The starting design was a 126-residue nanobody that set all three of its CDR loops against a largely helical face of its target, an acyl carrier protein from Streptomyces. All structures and outcomes described here are model predictions, untested by experiment.

Target sequence: MAVFDPSALLALPHDVSVLRALDVGVRAQILESRLCRTLGRALGVPPAHRIPADRPLRVLGVDSLLALHLKQQLERALRVRTVAHDQLREATLAQLAALLAEEVARPQEAAAAGVAGR

Starting binder, numbered sequentially rather than by an antibody scheme: EVQLQASGGGLVQAGGSLRLSCAASGRTIDIYNMAWFRQAPGKEREFVTAILAFGGKTSYTDSVKGRFTISRDNAKNTVYLEMNSLKPEDTAVYYCATGLGLDDDEYFTESDFQYWGQGTQVTVSS

Modelled complex:
């Protein structure tokens, strides 16, 4: 039904370095807010309701295909590698935001070393 | 930034039990994979067990399967290793470690973990 729309994540600063300059807690809050809005839209949640950030994504209705799509778009938008899509389904939105906030700050050693990793 | 404090080691007779604790500070561990490694005298440090950040999936090296149990308590920011049926070959310094798991949900190596505790000695006598 709903196609995951990454445009809300793309509304973040395009330069990942801006996110890296923020305190990790602030970075996580920004990412959580964007993810709640984006996933709520994708899942058809009415605008007056907020997706609970303390429930696993699988309980919110994120199946394996949507989780794979989410993983791919987050990795592209934030220029990170993150956990497998089945692990994403077990995380809450708050946990996912915190994880991404940490991953954005990690050095991109694989890319700098020429290792082909996506 | 993440500090890990391992404790609970000691001297125990073969067949006995010990419970190790690894208390974390600086960050909450709810998004980190947690692991125990051990290093016996004269040997390289080896993987013992890990618990993934999400879903509670665990893995164990073959020599400890059925005898050791890893668990985590995110509310206490602590990871535990319950060791039963201990053998002299389990004698080692046990280190807890934490890291962000990217695509790896099988065996882990030392390079998968960014923060390490100082270790706690476990000695199993005959």
């Amino acid at each position: 039904m709903a196609v995951f729309d990454p445009s809300a994540l793309l509304a973040l600063p395009h330069d990942v370095s801006v996110l890296r300059a923020l305190d990790v807690g602030v970075r996580a809050q920004i990412l959580e807010s964007r993810l709640c809005r984006t996933l709520g839209r994708a899942l058809g949640v009415p605008p007056a309701h907020r997706i609970p950030a303390d429930r696993p994504l699988r309980v919110l209705g994120v199946d394996s295909l949507l989780a794979l799509h989410l993983k791919q778009q987050l990795e592209r938008a934030l220029r990170v590698r993150t956990v497998a899509h089945d692990q994403l389904r077990e995380a809450t939105l708050a946990q996912l935001a915190a994880l991404l906030a940490e991953e954005v700050a990690r050095p991109q050693e694989a890319a700098a070393a020429g290792v082909a990793g996506r | 930034e993440v500090q890990l404090q391992a404790s609970g080691g000691g001297l125990v007779q073969a067949g006995g039990s010990l419970r190790l604790s690894c208390a974390a500070s600086g960050r909450t561990i709810d998004i980190y994979n947690m692991a125990w490694f051990r290093q016996a005298p004269g040997k390289e440090r080896e993987f013992v067990t890990a618990i993934l950040a999400f879903g509670g999936k665990t893995s164990y090296t073959d020599s400890v399967k059925g005898r050791f149990t890893i668990s985590r308590d995110n509310a206490k920011n602590t990871v535990y290793l319950e060791m039963n049926s201990l053998k002299p070959e389990d004698t080692a310094v046990y280190y807890c470690a934490t890291g962000l798991g990217l695509d790896d949900d099988e065996y882990f190596t030392e390079s998968d973990f960014q923060y390490w505790g100082q270790g706690t000695q476990v000695t199993v006598s005959s």

The binder's Ile31 in CDR1, Phe54 in CDR2 and Leu100 in CDR3 converged on target Leu99. Around this hydrophobic centre, binder Arg27 formed a salt bridge with target Glu102, and binder Leu102 reached the target loop running from Arg81 to Ala84.

Trial 1 made L100R and L102F in CDR3. Leu100 had rested against target Leu99 and Arg106, while Leu102 lay on target Arg81 and shared a backbone hydrogen bond with Ala84. For this pair, the model expected binding to rise, and the variant became the current lead. Arg100 kept the Leu99 contact and added a salt bridge to target Glu103, despite the nearby positive charge of Arg106. Phe102 covered target Arg81 and Thr82 but lacked the backbone bond. Either the charge pairing or the broader ring could have helped.

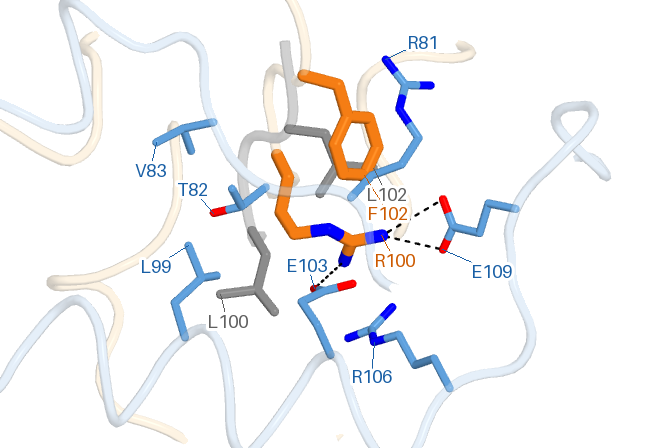
L100R and L102F, with old side chains in gray, new ones in orange, and target residues including Arg81, Thr82, Leu99 and Glu103 in blue. In every panel, a dashed line is a polar contact in that particular model; the text follows the consensus of the predictions, so the two can differ.

Trial 2 combined F102W and D103V, replacing the ring on target Arg81 and Thr82 and an aspartate salt-bridged to Arg81. With these edits, the binder was predicted to bind less tightly. Trp102 extended to target Val83, but Val103 only grazed target Gln87. The lost salt bridge may have outweighed the extra packing.

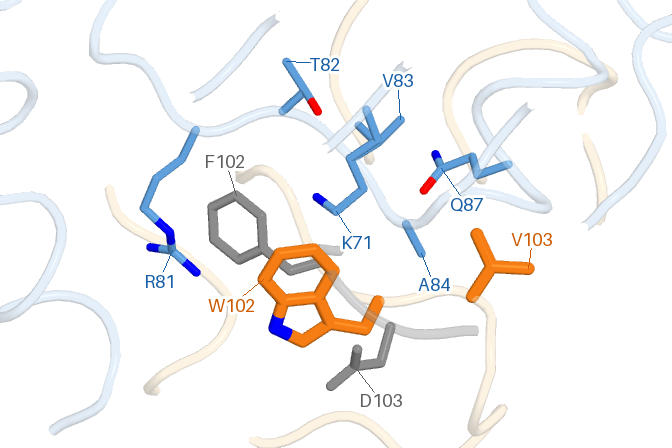
F102W and D103V near target Arg81, Thr82, Val83 and Gln87, with the old binder laid onto the new pose.

Trial 3 made F54S and R100H. In the current lead, Phe54 nestled among target Val83, Gln87, Glu90, Ala91 and Gln95, and Arg100 paired with target Glu103. The variant's affinity was estimated to be far lower than that of the current lead. The model could not place the binder reliably, so no new contacts could be read. Losing a large ring, a dependable positive charge or both could explain the drop.

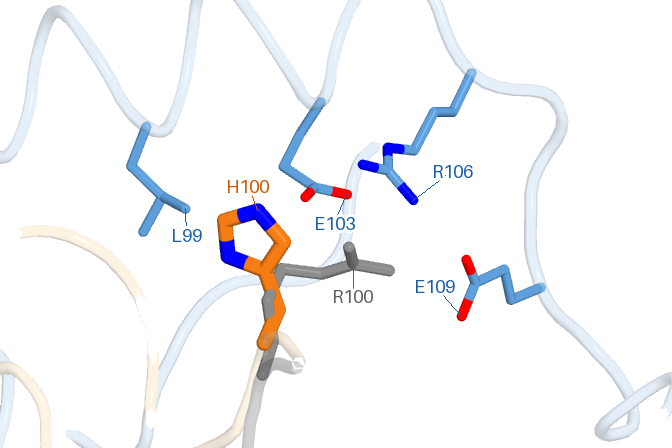
R100H near target Leu99, Glu103 and Arg106, with the variant laid onto the earlier design's pose.

Trial 4 introduced A53T in CDR2 and Q114M in CDR3, where the old residues brushed target Gln87 and Arg106, respectively. The model expected binding to hold, and the edits were not kept. Met114 leaned on Arg106, while Thr53 found no steady partner. Elsewhere, binder Tyr32 gained a hydrogen bond to target Glu103 and binder Phe54 lost its backbone bond to Gln87, so gains and losses perhaps cancelled.

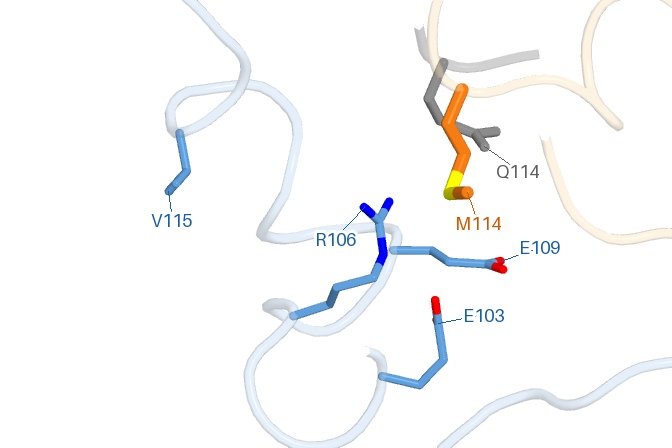
Q114M with target Glu103, Arg106 and Glu109.

Trial 5 made G101S and S111L in CDR3. Gly101 had skimmed target Thr82, Val83 and Ala84, and Ser111 had no lasting contact. In the model, the binder appeared to bind about as tightly, and the current lead stood. Ser101 still only skimmed the loop and Leu111 engaged nothing, consistent with a neutral change.

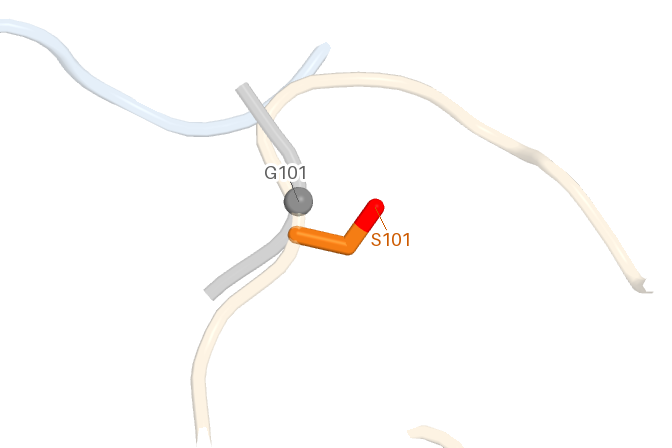
G101S, with no target residue close enough to be drawn.

Trial 6 paired F54L with D103W, replacing the ring beside target Ala91 and the aspartate bridged to target Arg81. Affinity was estimated to be far below that of the current lead. No trustworthy pose emerged. Leucine may be too small to stand in for the ring, although both Phe54 replacements came with the loss of a salt-bridging residue, so its share is uncertain.

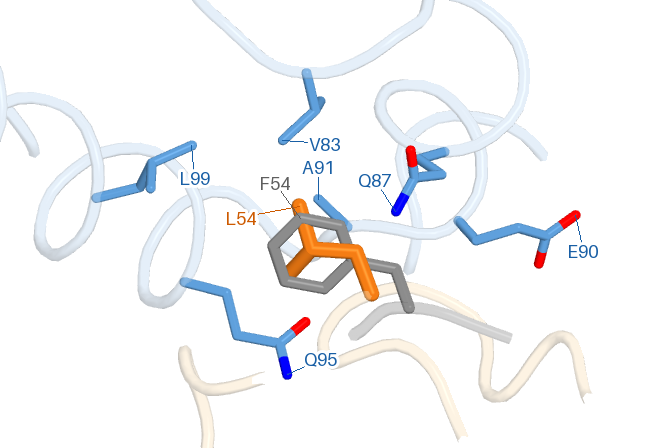
F54L among target Val83, Gln87, Glu90, Ala91 and Gln95.

Trial 7 made R100L and Y115E in CDR3. Arg100 had contacted target Leu99 and Glu103, and Tyr115 lightly touched target Arg106. For these edits, the model expected binding to fall. Leu100 lay against Leu99 and Arg106, with a backbone hydrogen bond to the latter, and Glu115 made no stable contact. The missing bridge to Glu103 is a likely cause, in keeping with trial 1.

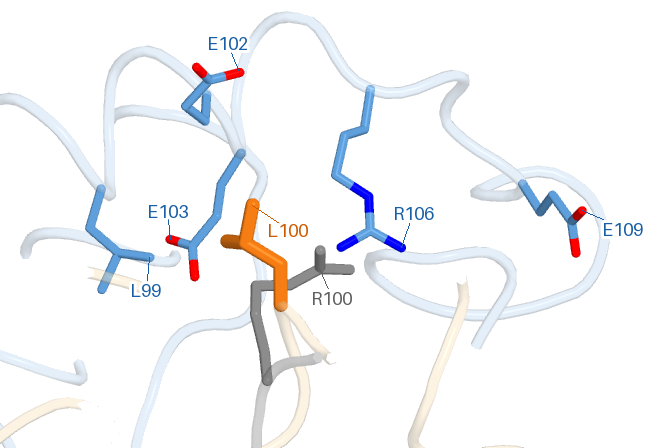
R100L with target Leu99, Glu103 and Arg106.

Trial 8 combined D30Y in CDR1 with F102D. Asp30 had grazed target Gln95, while Phe102 covered target Arg81 and Thr82. With these edits, the modelled binder appeared to bind less tightly. Tyr30 remained peripheral, and Asp102 formed a salt bridge with Arg81 but sat near target Glu75. Repulsion there, with reduced packing, may have cost more than the bridge supplied.

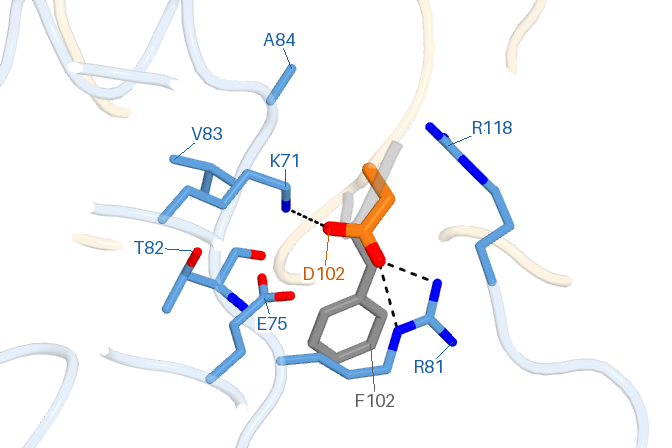
F102D with target Lys71, Glu75, Arg81 and Thr82.

Trial 9 made A53N and Q114F, at the positions that brushed target Gln87 and Arg106. The variant's affinity was estimated to be lower than that of the current lead. Asn53 just reached target Val83 and Gln87, and Phe114 rested on Arg106. These contacts do not explain the decline.

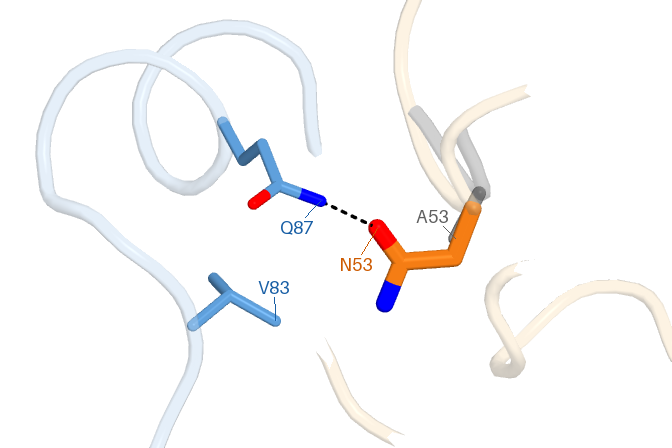
A53N beside target Val83 and Gln87.

Trial 10 introduced G101Q and Y107E in CDR3. Gly101 had skimmed the target loop, and Tyr107 had no steady partner. The model expected binding to rise, and both edits joined the current lead. Gln101 made a backbone-to-backbone hydrogen bond with target Ala84, and binder Asp104 gained a hydrogen bond to target His85. Replacing glycine may have steadied CDR3, but serine had brought no evident gain, so glutamine in particular, or Glu107 acting without direct contact, may have mattered.

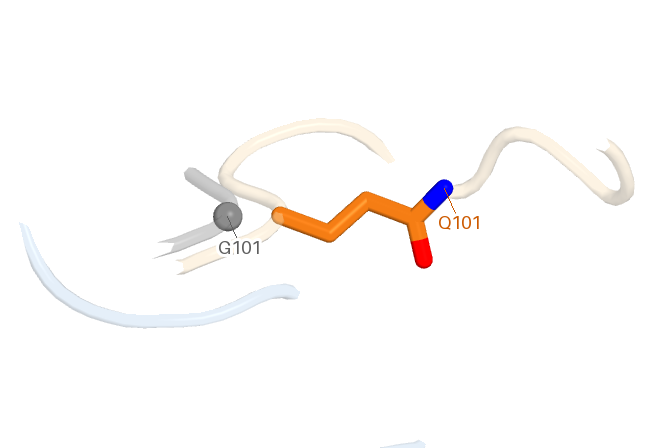
G101Q, with no target residue near enough to be shown.

Trial 11 made Y115M alone, changing the tyrosine that lightly touched target Arg106. The binder was predicted to bind about as tightly, and the edit was not kept. Met115 had no lasting contact, and a few interactions elsewhere lapsed, including an unfavorable approach of binder Arg27 to Arg106. The tyrosine ring probably contributed little.

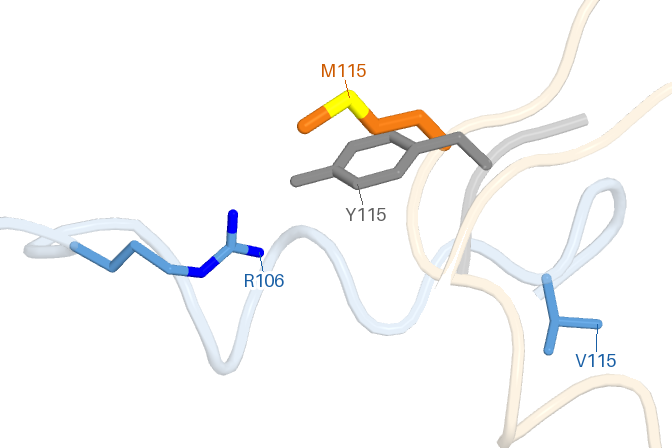
Y115M with target Arg106 and Val115.

Trial 12 made G55A in CDR2, where the glycine just reached target Glu90. The variant's affinity was estimated to be far higher than that of the current lead, which it replaced. Ala55 itself still only grazed Glu90. In CDR1, however, Gly26 gained a backbone hydrogen bond to target Arg106 and Thr28 gained hydrogen bonds to target Glu102, while CDR2 gave up some packing. Binder Arg100 also no longer crowded Arg106. The methyl group may have restricted CDR2 and thereby reseated the binder.

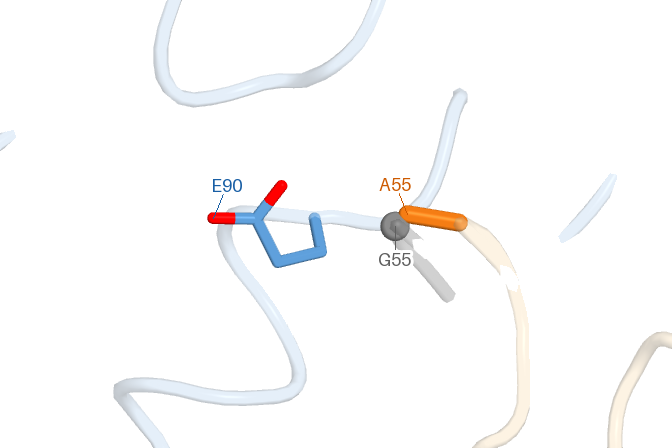
G55A beside target Glu90.

Trial 13 paired Q101T with Q114K. Gln101 had held the backbone bond to target Ala84, and Gln114 by now had no steady contact. For this pair, the model expected binding to fall. Thr101 kept the bond and Lys114 added a salt bridge to target Glu109, so the contacts leave the loss unexplained. A branched threonine might suit the loop less well.

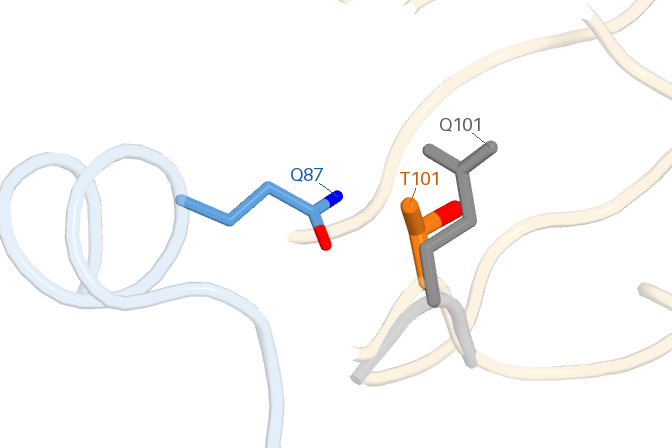
Q101T with target Gln87.

Trial 14 made I31Q in CDR1, where isoleucine lay across target Gln95, Ala98, Leu99 and Glu102. With this edit, the modelled binder appeared to bind far less tightly. Gln31 made only glancing contacts, and the hydrogen bonds from binder Gly26 and Thr28 disappeared. A polar amide probably matched this nonpolar patch of helix poorly, loosening CDR1.

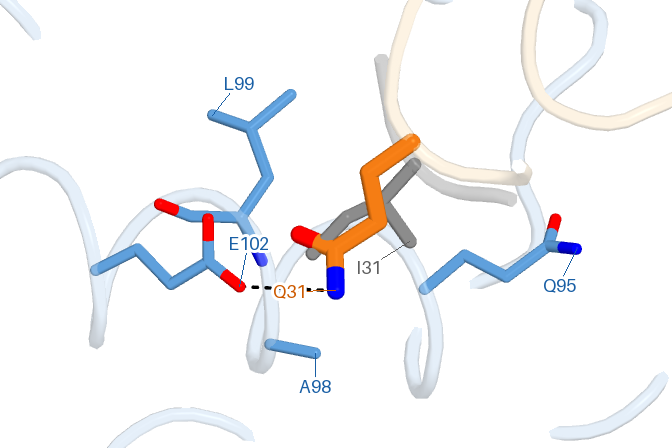
I31Q against target Gln95, Ala98, Leu99 and Glu102.

Trial 15 made F113M, at a CDR3 position with no steady target contact. Affinity was estimated to be lower than that of the current lead. Met113 did not engage the target either, yet the bonds from binder Gly26 and Thr28 were lost as others formed, and binder Arg100 again approached target Arg106. The phenylalanine may have supported the loops from within.

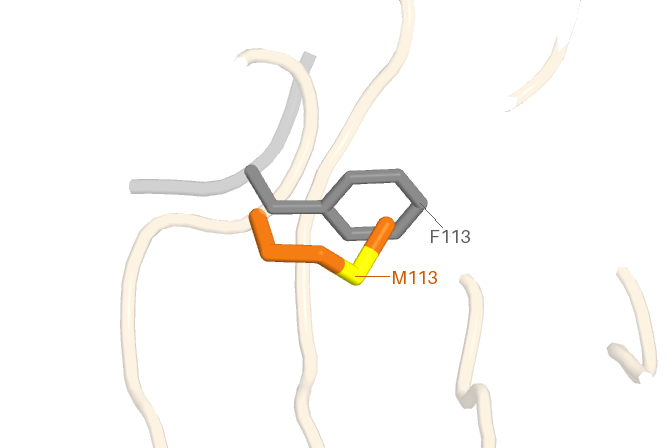
F113M, with no target residue within drawing distance.

The best design overall came from trial 12 and carried G55A, L100R, G101Q, L102F and Y107E. It was predicted to bind far better than the start, with a confidently modelled interface.

Final binder: EVQLQASGGGLVQAGGSLRLSCAASGRTIDIYNMAWFRQAPGKEREFVTAILAFAGKTSYTDSVKGRFTISRDNAKNTVYLEMNSLKPEDTAVYYCATGRQFDDDEEFTESDFQYWGQGTQVTVSS

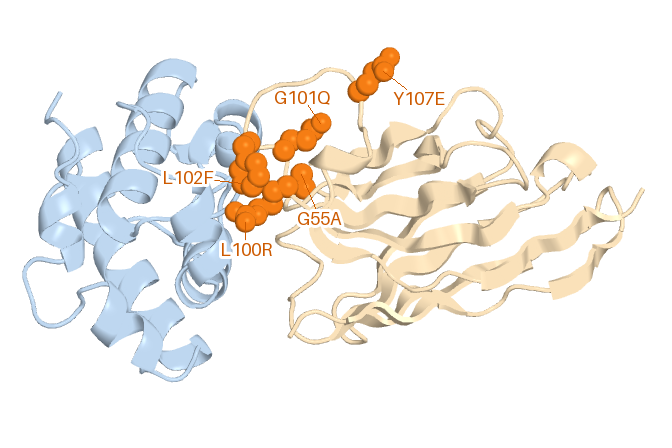
The final complex, with the target pale blue, the binder pale orange and side chains that differ from the start as orange spheres.

For this target, the predictions favor a hydrophobic centre with polar contacts around it. On the binder, position 31 needs a nonpolar side chain such as isoleucine against target Ala98 and Leu99. Paired edits suggest, less directly, phenylalanine at 54 beside target Ala91, arginine at 100 for target Glu103, and phenylalanine at 102 over target Arg81 and Thr82, with binder Asp103 retained.

The predictions also favor binder residues that seem to shape the loops: Ala55, Phe113 and probably Gln101, in a pose where CDR1 hydrogen-bonds to target Glu102 and Arg106 and CDR3 pairs with the backbone of target Ala84. They argue against making the hydrophobic anchors smaller or polar, and against trusting a new salt bridge alone, since the variants that gained one at binder position 102 or 114 were both predicted to bind less well.